User: The target is a probable molybdenum cofactor guanylyltransferase from Bacillota.

Target sequence: MARLQACGVIMAGGRSTRMGRNKALLPVGGRRLVEHVADLFRDLFEQVLVSTNEPETYAFLGLPAVADRIPGSGPLGGIEAGLKASRFRAAFFAACDMPLLNRDLIAYLVSLAADHDAVVPRVDGQWETLHAVYTRDALPAVTAQLDSGDFKVARFFPRVRVRAVEEAELARFGPPRRLFFNCNTPQEYEEALRLFGAGPEPPEG

Starting binder: MSELEKLHRKIIKAFFAGNVDEFEYYFEQYLKTMEEEGDYSAYTVNTAEDFKMILKDMAEEEEEEEEEEDEDEDDYYQ

Computed backbone of the complex, before any changes:
């Protein structure tokens, strides 16, 4: 019941293809993919924002939108915008096409931010940069990175205190494939349909 | 599986293939089937509205990609 004292930021844009945007709008279980994320974020966070340069596209969510300061800066621009607009030191950022976000994992990541500037899962040596907590203490490094023209999110990590959350820690919340599930293929979309419902009638099994 | 459910899945396959013509074909069949069966439930209507918006955006993106490819081939716009 108690919401986290943190901001949730839905990463809904940038310079990704329109395919990525349209994927967030795909209907699953009577709601769009992004609506599943928004539903969870409203339950979980005291403040919820949408990071987008196309606020009209996401107006149906009824959430405040924040735009990148530097157009074309990708997810890093959205991280900056979200941190600036957050009323809280810590903000959790998630891609808008992750319908299976785990509440307990998110709460765990937020709890670790008390002692760190960023809290980021790492699977097979790869950062899950769009399923992570960033804090305002990282903001100077984020802004400096953006001003340099280098838009790779992980590039600022050496300049701040990052808590890597490794697979062994993640395991108690579920397998990484499930925790960081995206809808990137028809098979993944069909899996989401099975979980939330499909077609004009609910599944019977 | 209902006919609308089958069409839904075909539309999604076309979406991930980036095939605007195929998406449109199955979406038109979806609308026709909706009308023929009288299925105007909130679920079905909302799904159709979402597909309509997505189709419009896919068609616009395809036109924009064609313009970008032409510009790259001509190499006279910066």
């Amino acid at each position: 019941m108690a919401r986290l004292q943190a901001c949730g930021v839905i990463m809904a844009g940038g310079r990704s293809t329109r395919m990525g945007r349209n994927k967030a709008l795909l209907p699953v279980g009577g709601r769009r993919l992004v609506e599943h994320v928004a539903d969870l974020f409203r339950d979980l966070f005291e403040q919820v924002l949408v990071s987008t340069n196309e606020p009209e596209t996401y107006a149906f969510l009824g959430l405040p939108a924040v735009a990148d300061r530097i157009p074309g800066s990708g997810p890093l621009g959205g991280i900056e915008a979200g941190l600036k607009a957050s009323r809280f030191r810590a903000a959790f950022f998630a891609a808008c096409d992750m319908p299976l976000l785990n509440r307990d994992l998110i709460a765990y990541l937020v709890s670790l931010a008390a002692d760190h500037d960023a809290v980021v899962p790492r699977v097979d040596g790869q950062w899950e940069t769009l399923h992570a907590v960033y804090t305002r203490d990282a903001l100077p490094a984020v802004t400096a990175q953006l001003d340099s023209g280098d838009f790779k999110v992980a590039r600022f990590f050496p300049r701040v205190r990052v808590r890597a959350v490794e697979e062994a820690e993640l395991a108690r919340f579920g397998p990484p494939r499930r925790l960081f599930f995206n809808c990137n293929t028809p098979q993944e979309y069909e899996e989401a349909l099975r979980l939330f419902g499909a077609g004009p009638e609910p599944p019977e099994g | 599986m209902s006919e609308l459910e089958k069409l839904h899945r075909k539309i999604i396959k076309a979406f991930f293939a980036g095939n605007v013509d195929e998406f449109e074909y199955y979406f038109e069949q979806y609308l026709k089937t909706m009308e023929e069966e009288g299925d105007y439930s909130a679920y079905t209507v909302n799904t159709a509205e979402d597909f309509k918006m997505i189709l419009k955006d896919m068609a616009e993106e395809e036109e924009e990609e064609e313009e970008e490819e032409d510009e790259d081939e001509d190499d006279y716009y910066q």

Expert: All structures and outcomes here are computed predictions, with no experimental test behind them.

User: In the binder's first helix, Phe15 packs against target Met19, Asn22, Lys23 and Leu26; in its third, Glu64 forms a salt bridge with target Arg18. Do Phe15Leu and Glu64Arg favour binding or disfavour it?

Expert: They are predicted to disfavour it, with no reliable pose. Leucine offers less surface than the ring, and arginine may repel target Arg18.

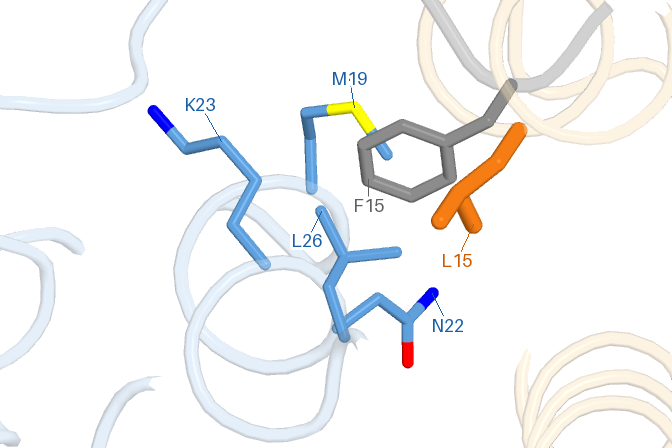
Phe15Leu near target Met19, Asn22, Lys23 and Leu26, with the old side chain gray, the new orange and target residues blue. The close-ups each come from a single predicted structure, whose polar contacts are dashed; the text follows the consensus of the predictions, so the two can differ.

User: Binder His8 hydrogen-bonds to target Tyr189, Phe16 contacts target Lys23, Leu26 and Asn184 through Pro186, and Tyr43 lies against target Gly29 and Gly30. With His8Leu, Phe16Ser and Tyr43Asn, would binding remain the same?

Expert: No, it is expected to decrease. The binder cannot be placed confidently, plausibly because it loses a hydrogen bond and considerable aromatic surface.

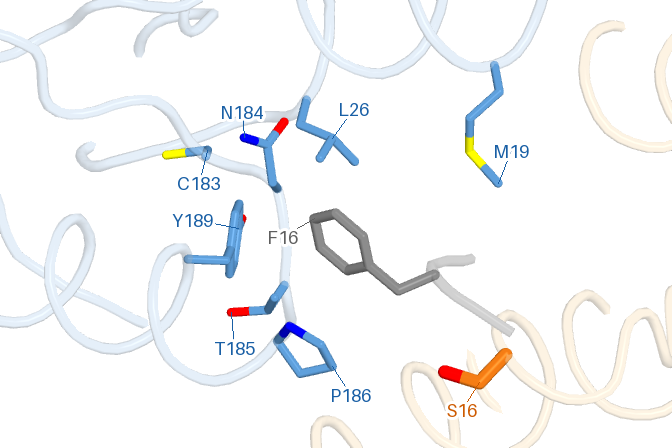
Phe16Ser near target Leu26, Pro186 and Tyr189.

User: Binder Ile12 touches target Leu26 and Tyr189, Asp50 meets target Pro27 and pairs with Arg32, and Glu61 touches target Arg18. Do Ile12Leu, Asp50Pro and Glu61Ala improve or worsen binding?

Expert: They worsen predicted binding and leave the pose uncertain. Proline lacks a backbone hydrogen-bond donor and may disrupt the third helix.

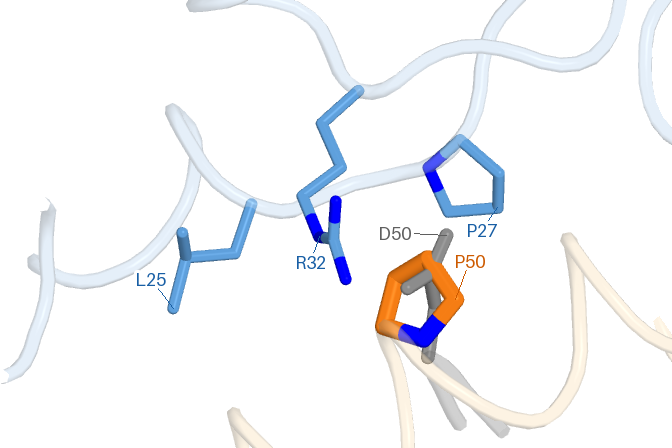
Asp50Pro near target Leu25, Pro27 and Arg32.

User: Both neighbouring phenylalanines rest on target Lys23 and Leu26. Do Phe15Leu and Phe16Tyr favour binding?

Expert: They disfavour it in the model, which finds no dependable pose. Leucine may underfill its site, or tyrosine's hydroxyl may fit poorly.

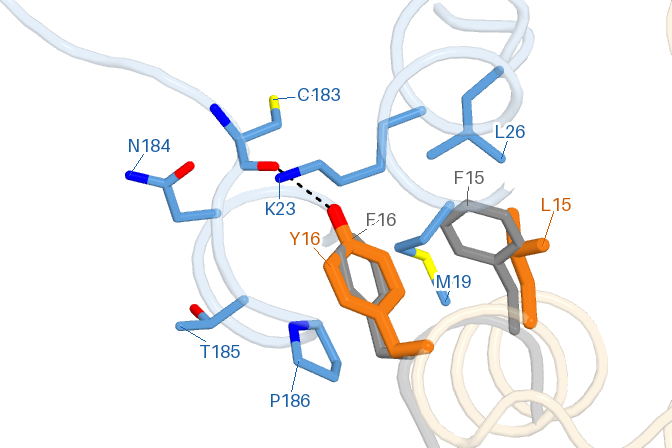
Phe16Tyr and Phe15Leu near target Lys23, Leu26 and Pro186.

User: Phe16Val alters that same patch, Asp39Leu a loop residue without steady contact, and Glu60Val a salt-bridge partner of target Arg18. Would binding be unchanged?

Expert: No, predicted binding falls, and placement is unclear. Valine is hydrophobic but probably too short to replace the ring.

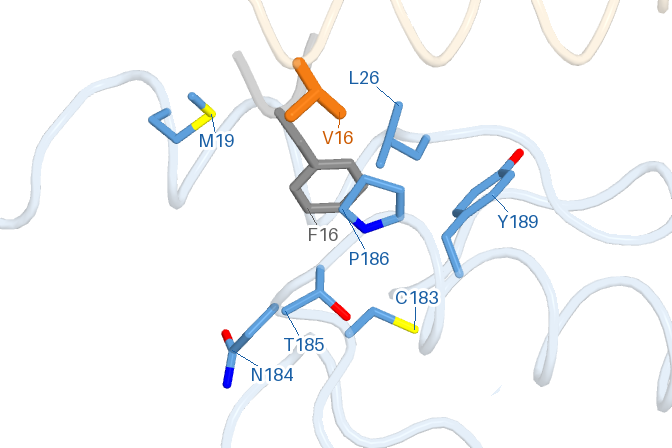
Phe16Val near target Leu26, Pro186 and Tyr189.

User: Can you tell me whether Phe16His, Ser41Arg and Glu61Leu improve or worsen binding? Phe16 reaches target Pro186, Glu61 touches target Arg18, and loop residue Ser41 has no steady partner.

Expert: They are predicted to worsen it, with no trustworthy pose. Histidine keeps a ring, but perhaps one too small and polar.

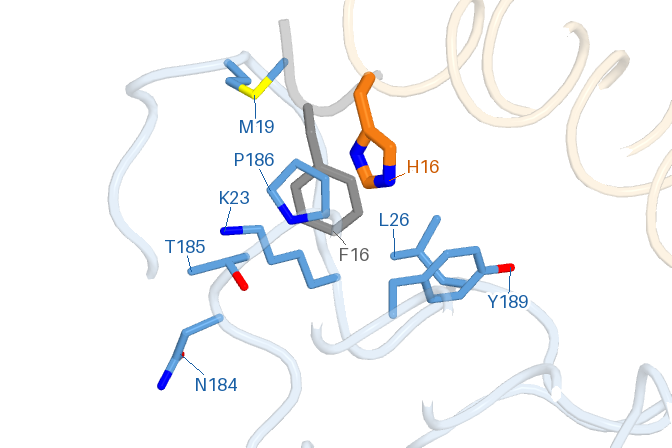
Phe16His near target Lys23, Leu26 and Pro186.

User: Phe15Leu and Glu64Arg, at the contacts with target Leu26 and Arg18 respectively, now accompany Asp39Pro in the loop. Does that favour binding?

Expert: It disfavours predicted binding, and the pose is unresolved. The loop proline apparently cannot offset the first round's pair.

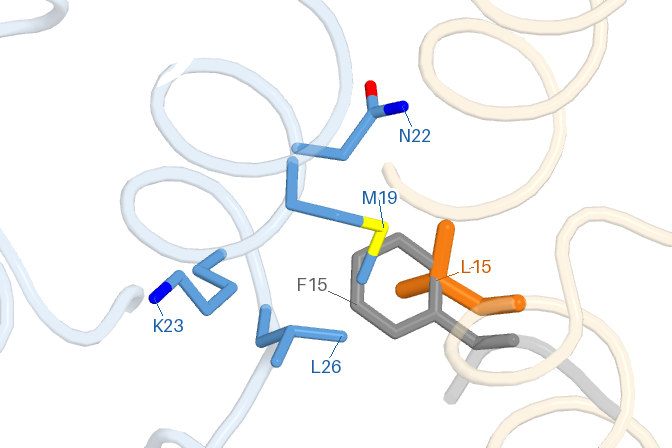
Phe15Leu near target Met19, Asn22, Lys23 and Leu26.

User: Ile12 sits against target Leu26 and Tyr189, and Glu61 against target Arg18. If Ile12Leu and Glu61Gln were the only differences from the running best, would binding hold steady?

Expert: No, it is modelled to decrease, without a reliable pose. Both mutations are conservative, so isoleucine's branching or glutamate's charge may matter.

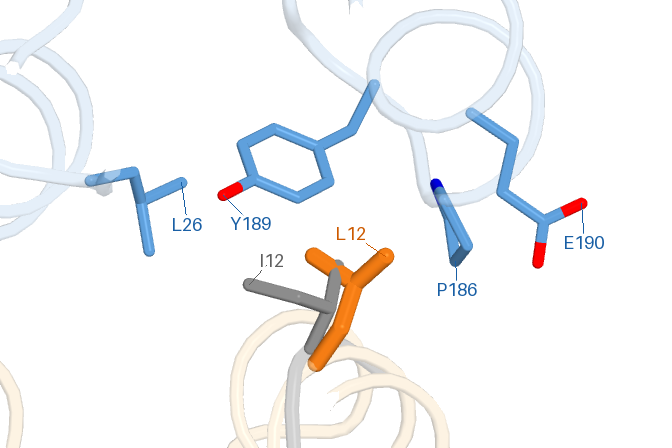
Ile12Leu near target Leu26, Pro186 and Tyr189.

User: Binder Glu5 grazes target Ala198, Met58 grazes target Asn22, and Glu64 pairs with target Arg18. Do Glu5Lys, Met58Asp and Glu64Gln improve or worsen binding?

Expert: They worsen it, by prediction, and no pose is convincing. These peripheral contacts explain little, though aspartate may weaken the helix.

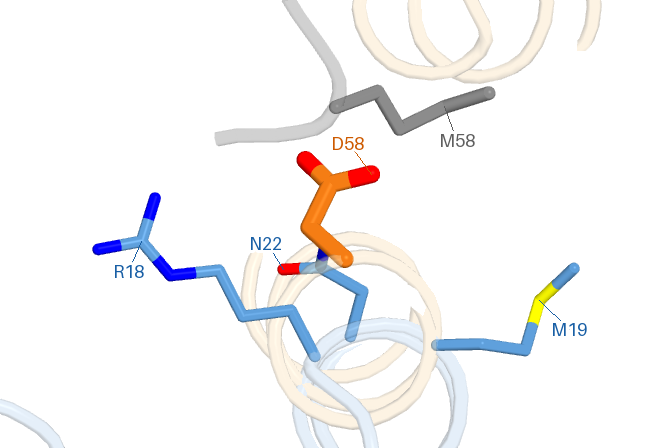
Met58Asp near target Arg18, Met19 and Asn22.

User: Binder Ile54 packs against target Asn22, Leu25 and Leu26. Does Ile54Gln favour binding when combined with Ile12Phe, beside target Tyr189, and Glu64Gln, at the Arg18 salt bridge?

Expert: The set is predicted to disfavour it, with placement in doubt. Polar glutamine may suit the leucines poorly, and phenylalanine may crowd position 12. The starting binder remains the running best.

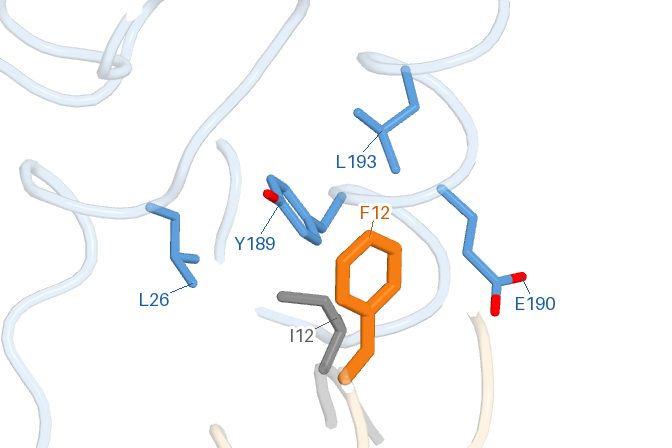
Ile12Phe near target Leu26, Tyr189 and Leu193.

User: Glu22, in the binder's second helix, and Ser41 lack steady contacts, while Asp50 meets target Pro27 and Arg32. With Glu22Ala, Ser41Thr and Asp50Ala, would binding remain the same?

Expert: No, it is predicted to increase greatly, making this the running best. Ala50 keeps touching target Pro27 and Arg32 without the salt bridge, Thr41 brushes target Pro202, and Ala22 has no steady partner. The pose shifts: binder Asn46 hydrogen-bonds to the backbone of target Gly30, and binder Met53 meets target Leu25 and Phe60. Binder Asp57, Glu60 and Glu64 lose their salt bridges to target Arg18. Small, helix-friendly Ala50 may allow closer seating, though its effect is not isolated.

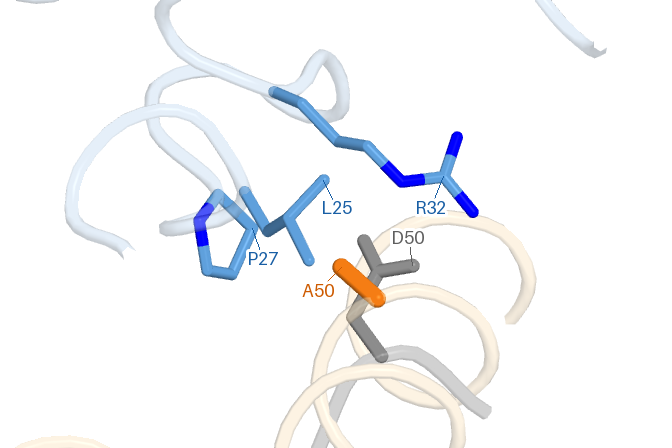
Asp50Ala near target Leu25, Pro27 and Arg32.

User: Binder Asp57 now pairs with target Arg15, and Ala59 has no steady contact. Do Asp57Gln and Ala59Glu improve or worsen binding?

Expert: They improve predicted binding, and both carry forward. Gln57 gives up the salt bridge and lightly touches target Asn22, Leu25 and Thr57, while Glu59 finds no partner. The contacts hardly explain the gain; glutamine may suit the helix better than aspartate.

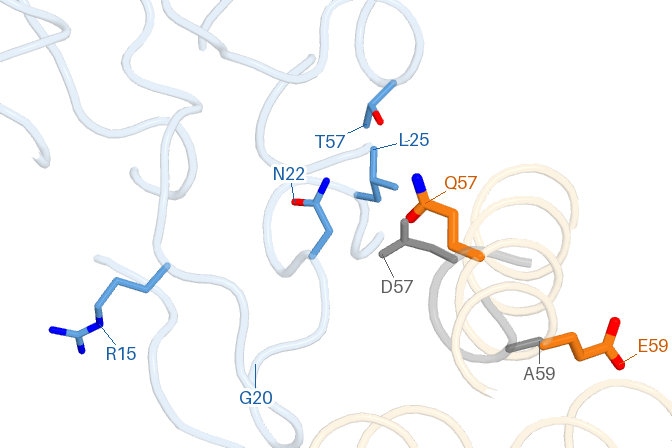
Asp57Gln and Ala59Glu, with target Arg15, Asn22, Leu25 and Thr57.

User: Ala50 rests on target Pro27 and Arg32, and Glu65 has no steady contact. Do Ala50Pro and Glu65Ser favour binding or disfavour it?

Expert: They strongly disfavour it in the prediction. Pro50 keeps those neighbours, but the pose moves: binder Asn46 loses its hydrogen bond, Met53 leaves target Phe60, and Phe15 leaves target Arg21. Proline probably distorts the helix, consistent with the third round.

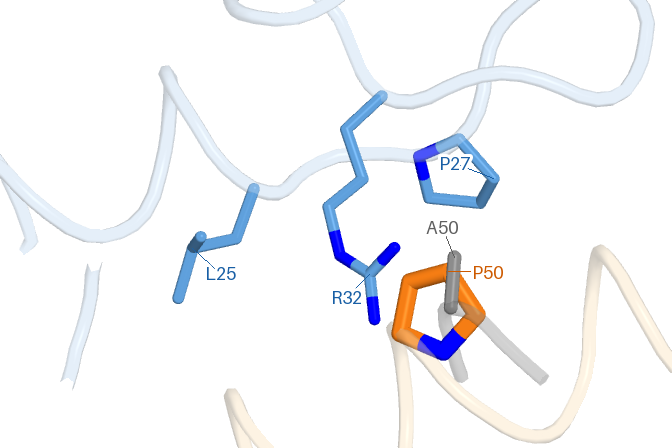
Ala50Pro near target Leu25, Pro27 and Arg32.

User: Binder Lys6, Lys52 and Glu71 make no steady target contacts. With Lys6Arg, Lys52Glu and Glu71Ser, would binding remain the same?

Expert: Yes, it is expected to stay about the same, so the running best stands. The pose shifts, Ser71 grazes target Thr17, and binder Asn46 stops packing against target Gly30. These positions probably lie too far from the core interface to matter much.

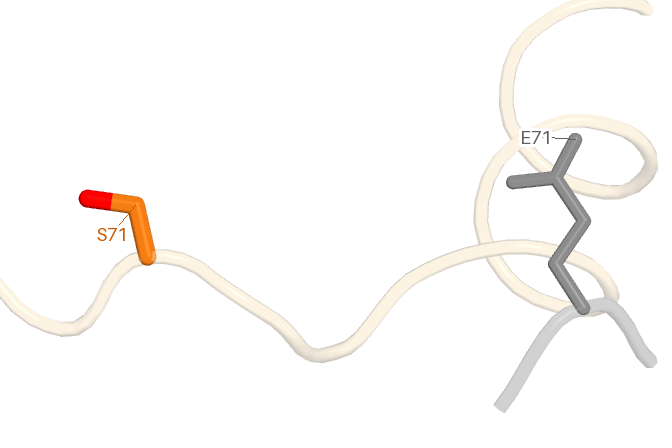
Glu71Ser, with no target residue close enough to draw.

User: Phe16 now spans target Lys23, Leu26, Asn184 through Pro186, and Tyr189, while Ile54 touches target Leu25 and Leu26. Do Phe16Asn and Ile54Leu improve or worsen binding?

Expert: They worsen predicted binding considerably. Leu54 retains both leucines, but Asn16 reaches only target Pro186. Binder Phe15 also loses target Asn22, and Asn46 its packing against target Gly30. Losing the broad nonpolar ring is the likelier cause.

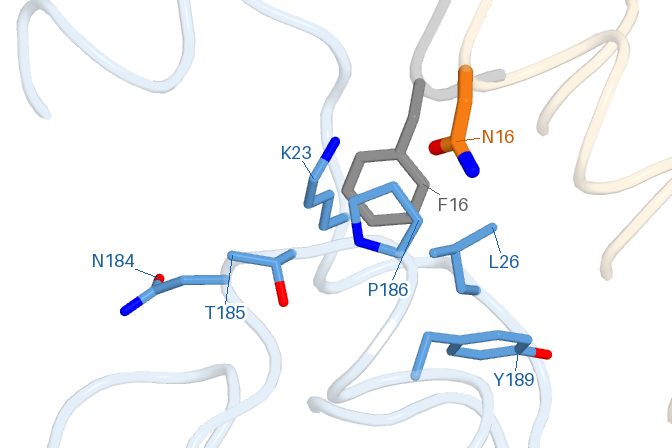
Phe16Asn near target Lys23, Leu26, Pro186 and Tyr189.

User: Phe15 covers target Arg21 through Lys23 and Leu26, Met53 touches target Leu25 and Phe60, and Ile54 meets both leucines. Do Phe15Ala, Met53Leu and Ile54Tyr favour binding?

Expert: They are predicted to disfavour it heavily, with no credible pose. Alanine probably leaves a gap, while tyrosine may crowd the leucines.

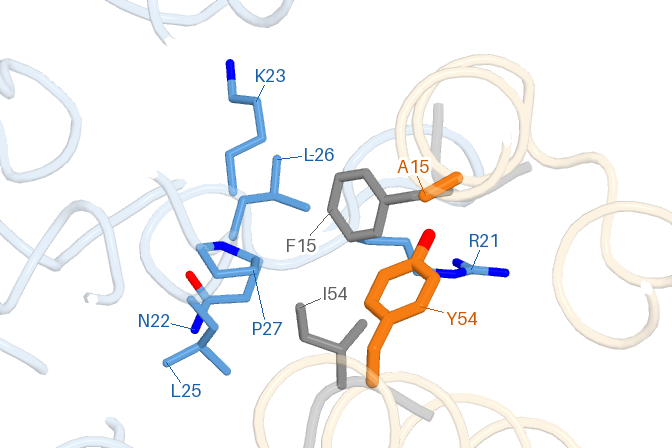
Ile54Tyr and Phe15Ala near target Asn22, Leu25 and Leu26.

User: Ala42 has no steady partner, and Ile54 lies on target Leu25 and Leu26. With Ala42Glu and Ile54Thr, would binding be unchanged?

Expert: No, predicted binding drops sharply. Glu42 makes no steady contact, and Thr54 only skims the leucines. Binder His8 gains packing against target Pro27, while Asn46 loses it against target Gly30. Threonine is probably too small and polar here.

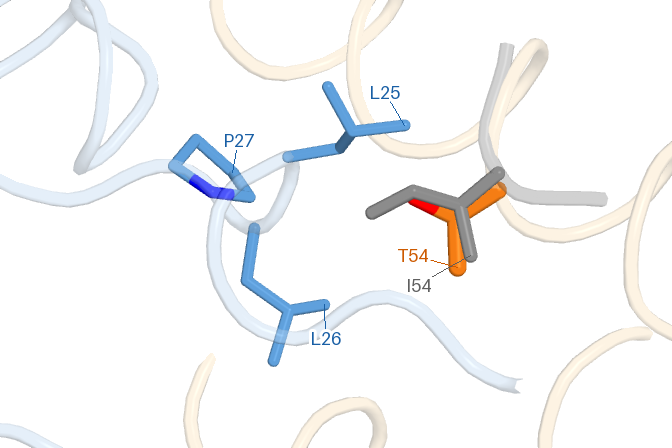
Ile54Thr near target Leu25, Leu26 and Pro27.

User: Which design is best overall?

Expert: The one from round twelve, carrying Glu22Ala, Ser41Thr, Asp50Ala, Asp57Gln and Ala59Glu. Its predicted binding is far better than the starting binder's, with a confidently modelled interface.

Final binder: MSELEKLHRKIIKAFFAGNVDAFEYYFEQYLKTMEEEGDYTAYTVNTAEAFKMILKQMEEEEEEEEEEEDEDEDDYYQ

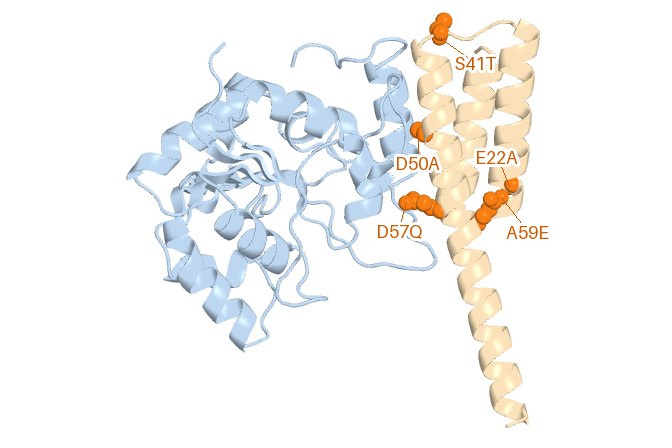
The final complex, with the target pale blue, the binder pale orange and side chains differing from the start as orange spheres.

User: What does this target want from a binder?

Expert: The predictions favour a hydrophobic core around target Leu25, Leu26, Pro27 and Tyr189: phenylalanines at binder positions 15 and 16, isoleucines at 12 and 54, and Met53 reaching target Phe60. Around it, binder Thr47 and Phe51 cover target Pro27, and Tyr43 lies on target Gly29 and Gly30. Binder His8 hydrogen-bonds to target Tyr189 and the Pro27 backbone, Asn46 bonds to the target Gly30 backbone, and Arg9 pairs with target Glu190.

They also favour small Ala50 and neutral Gln57, while salt bridges to target Arg15, Arg18 and Arg32 appear dispensable. They argue against proline at 50 and against shrinking, enlarging or adding polarity to the core side chains. Since mutations always came in groups, each single-position preference remains an inference.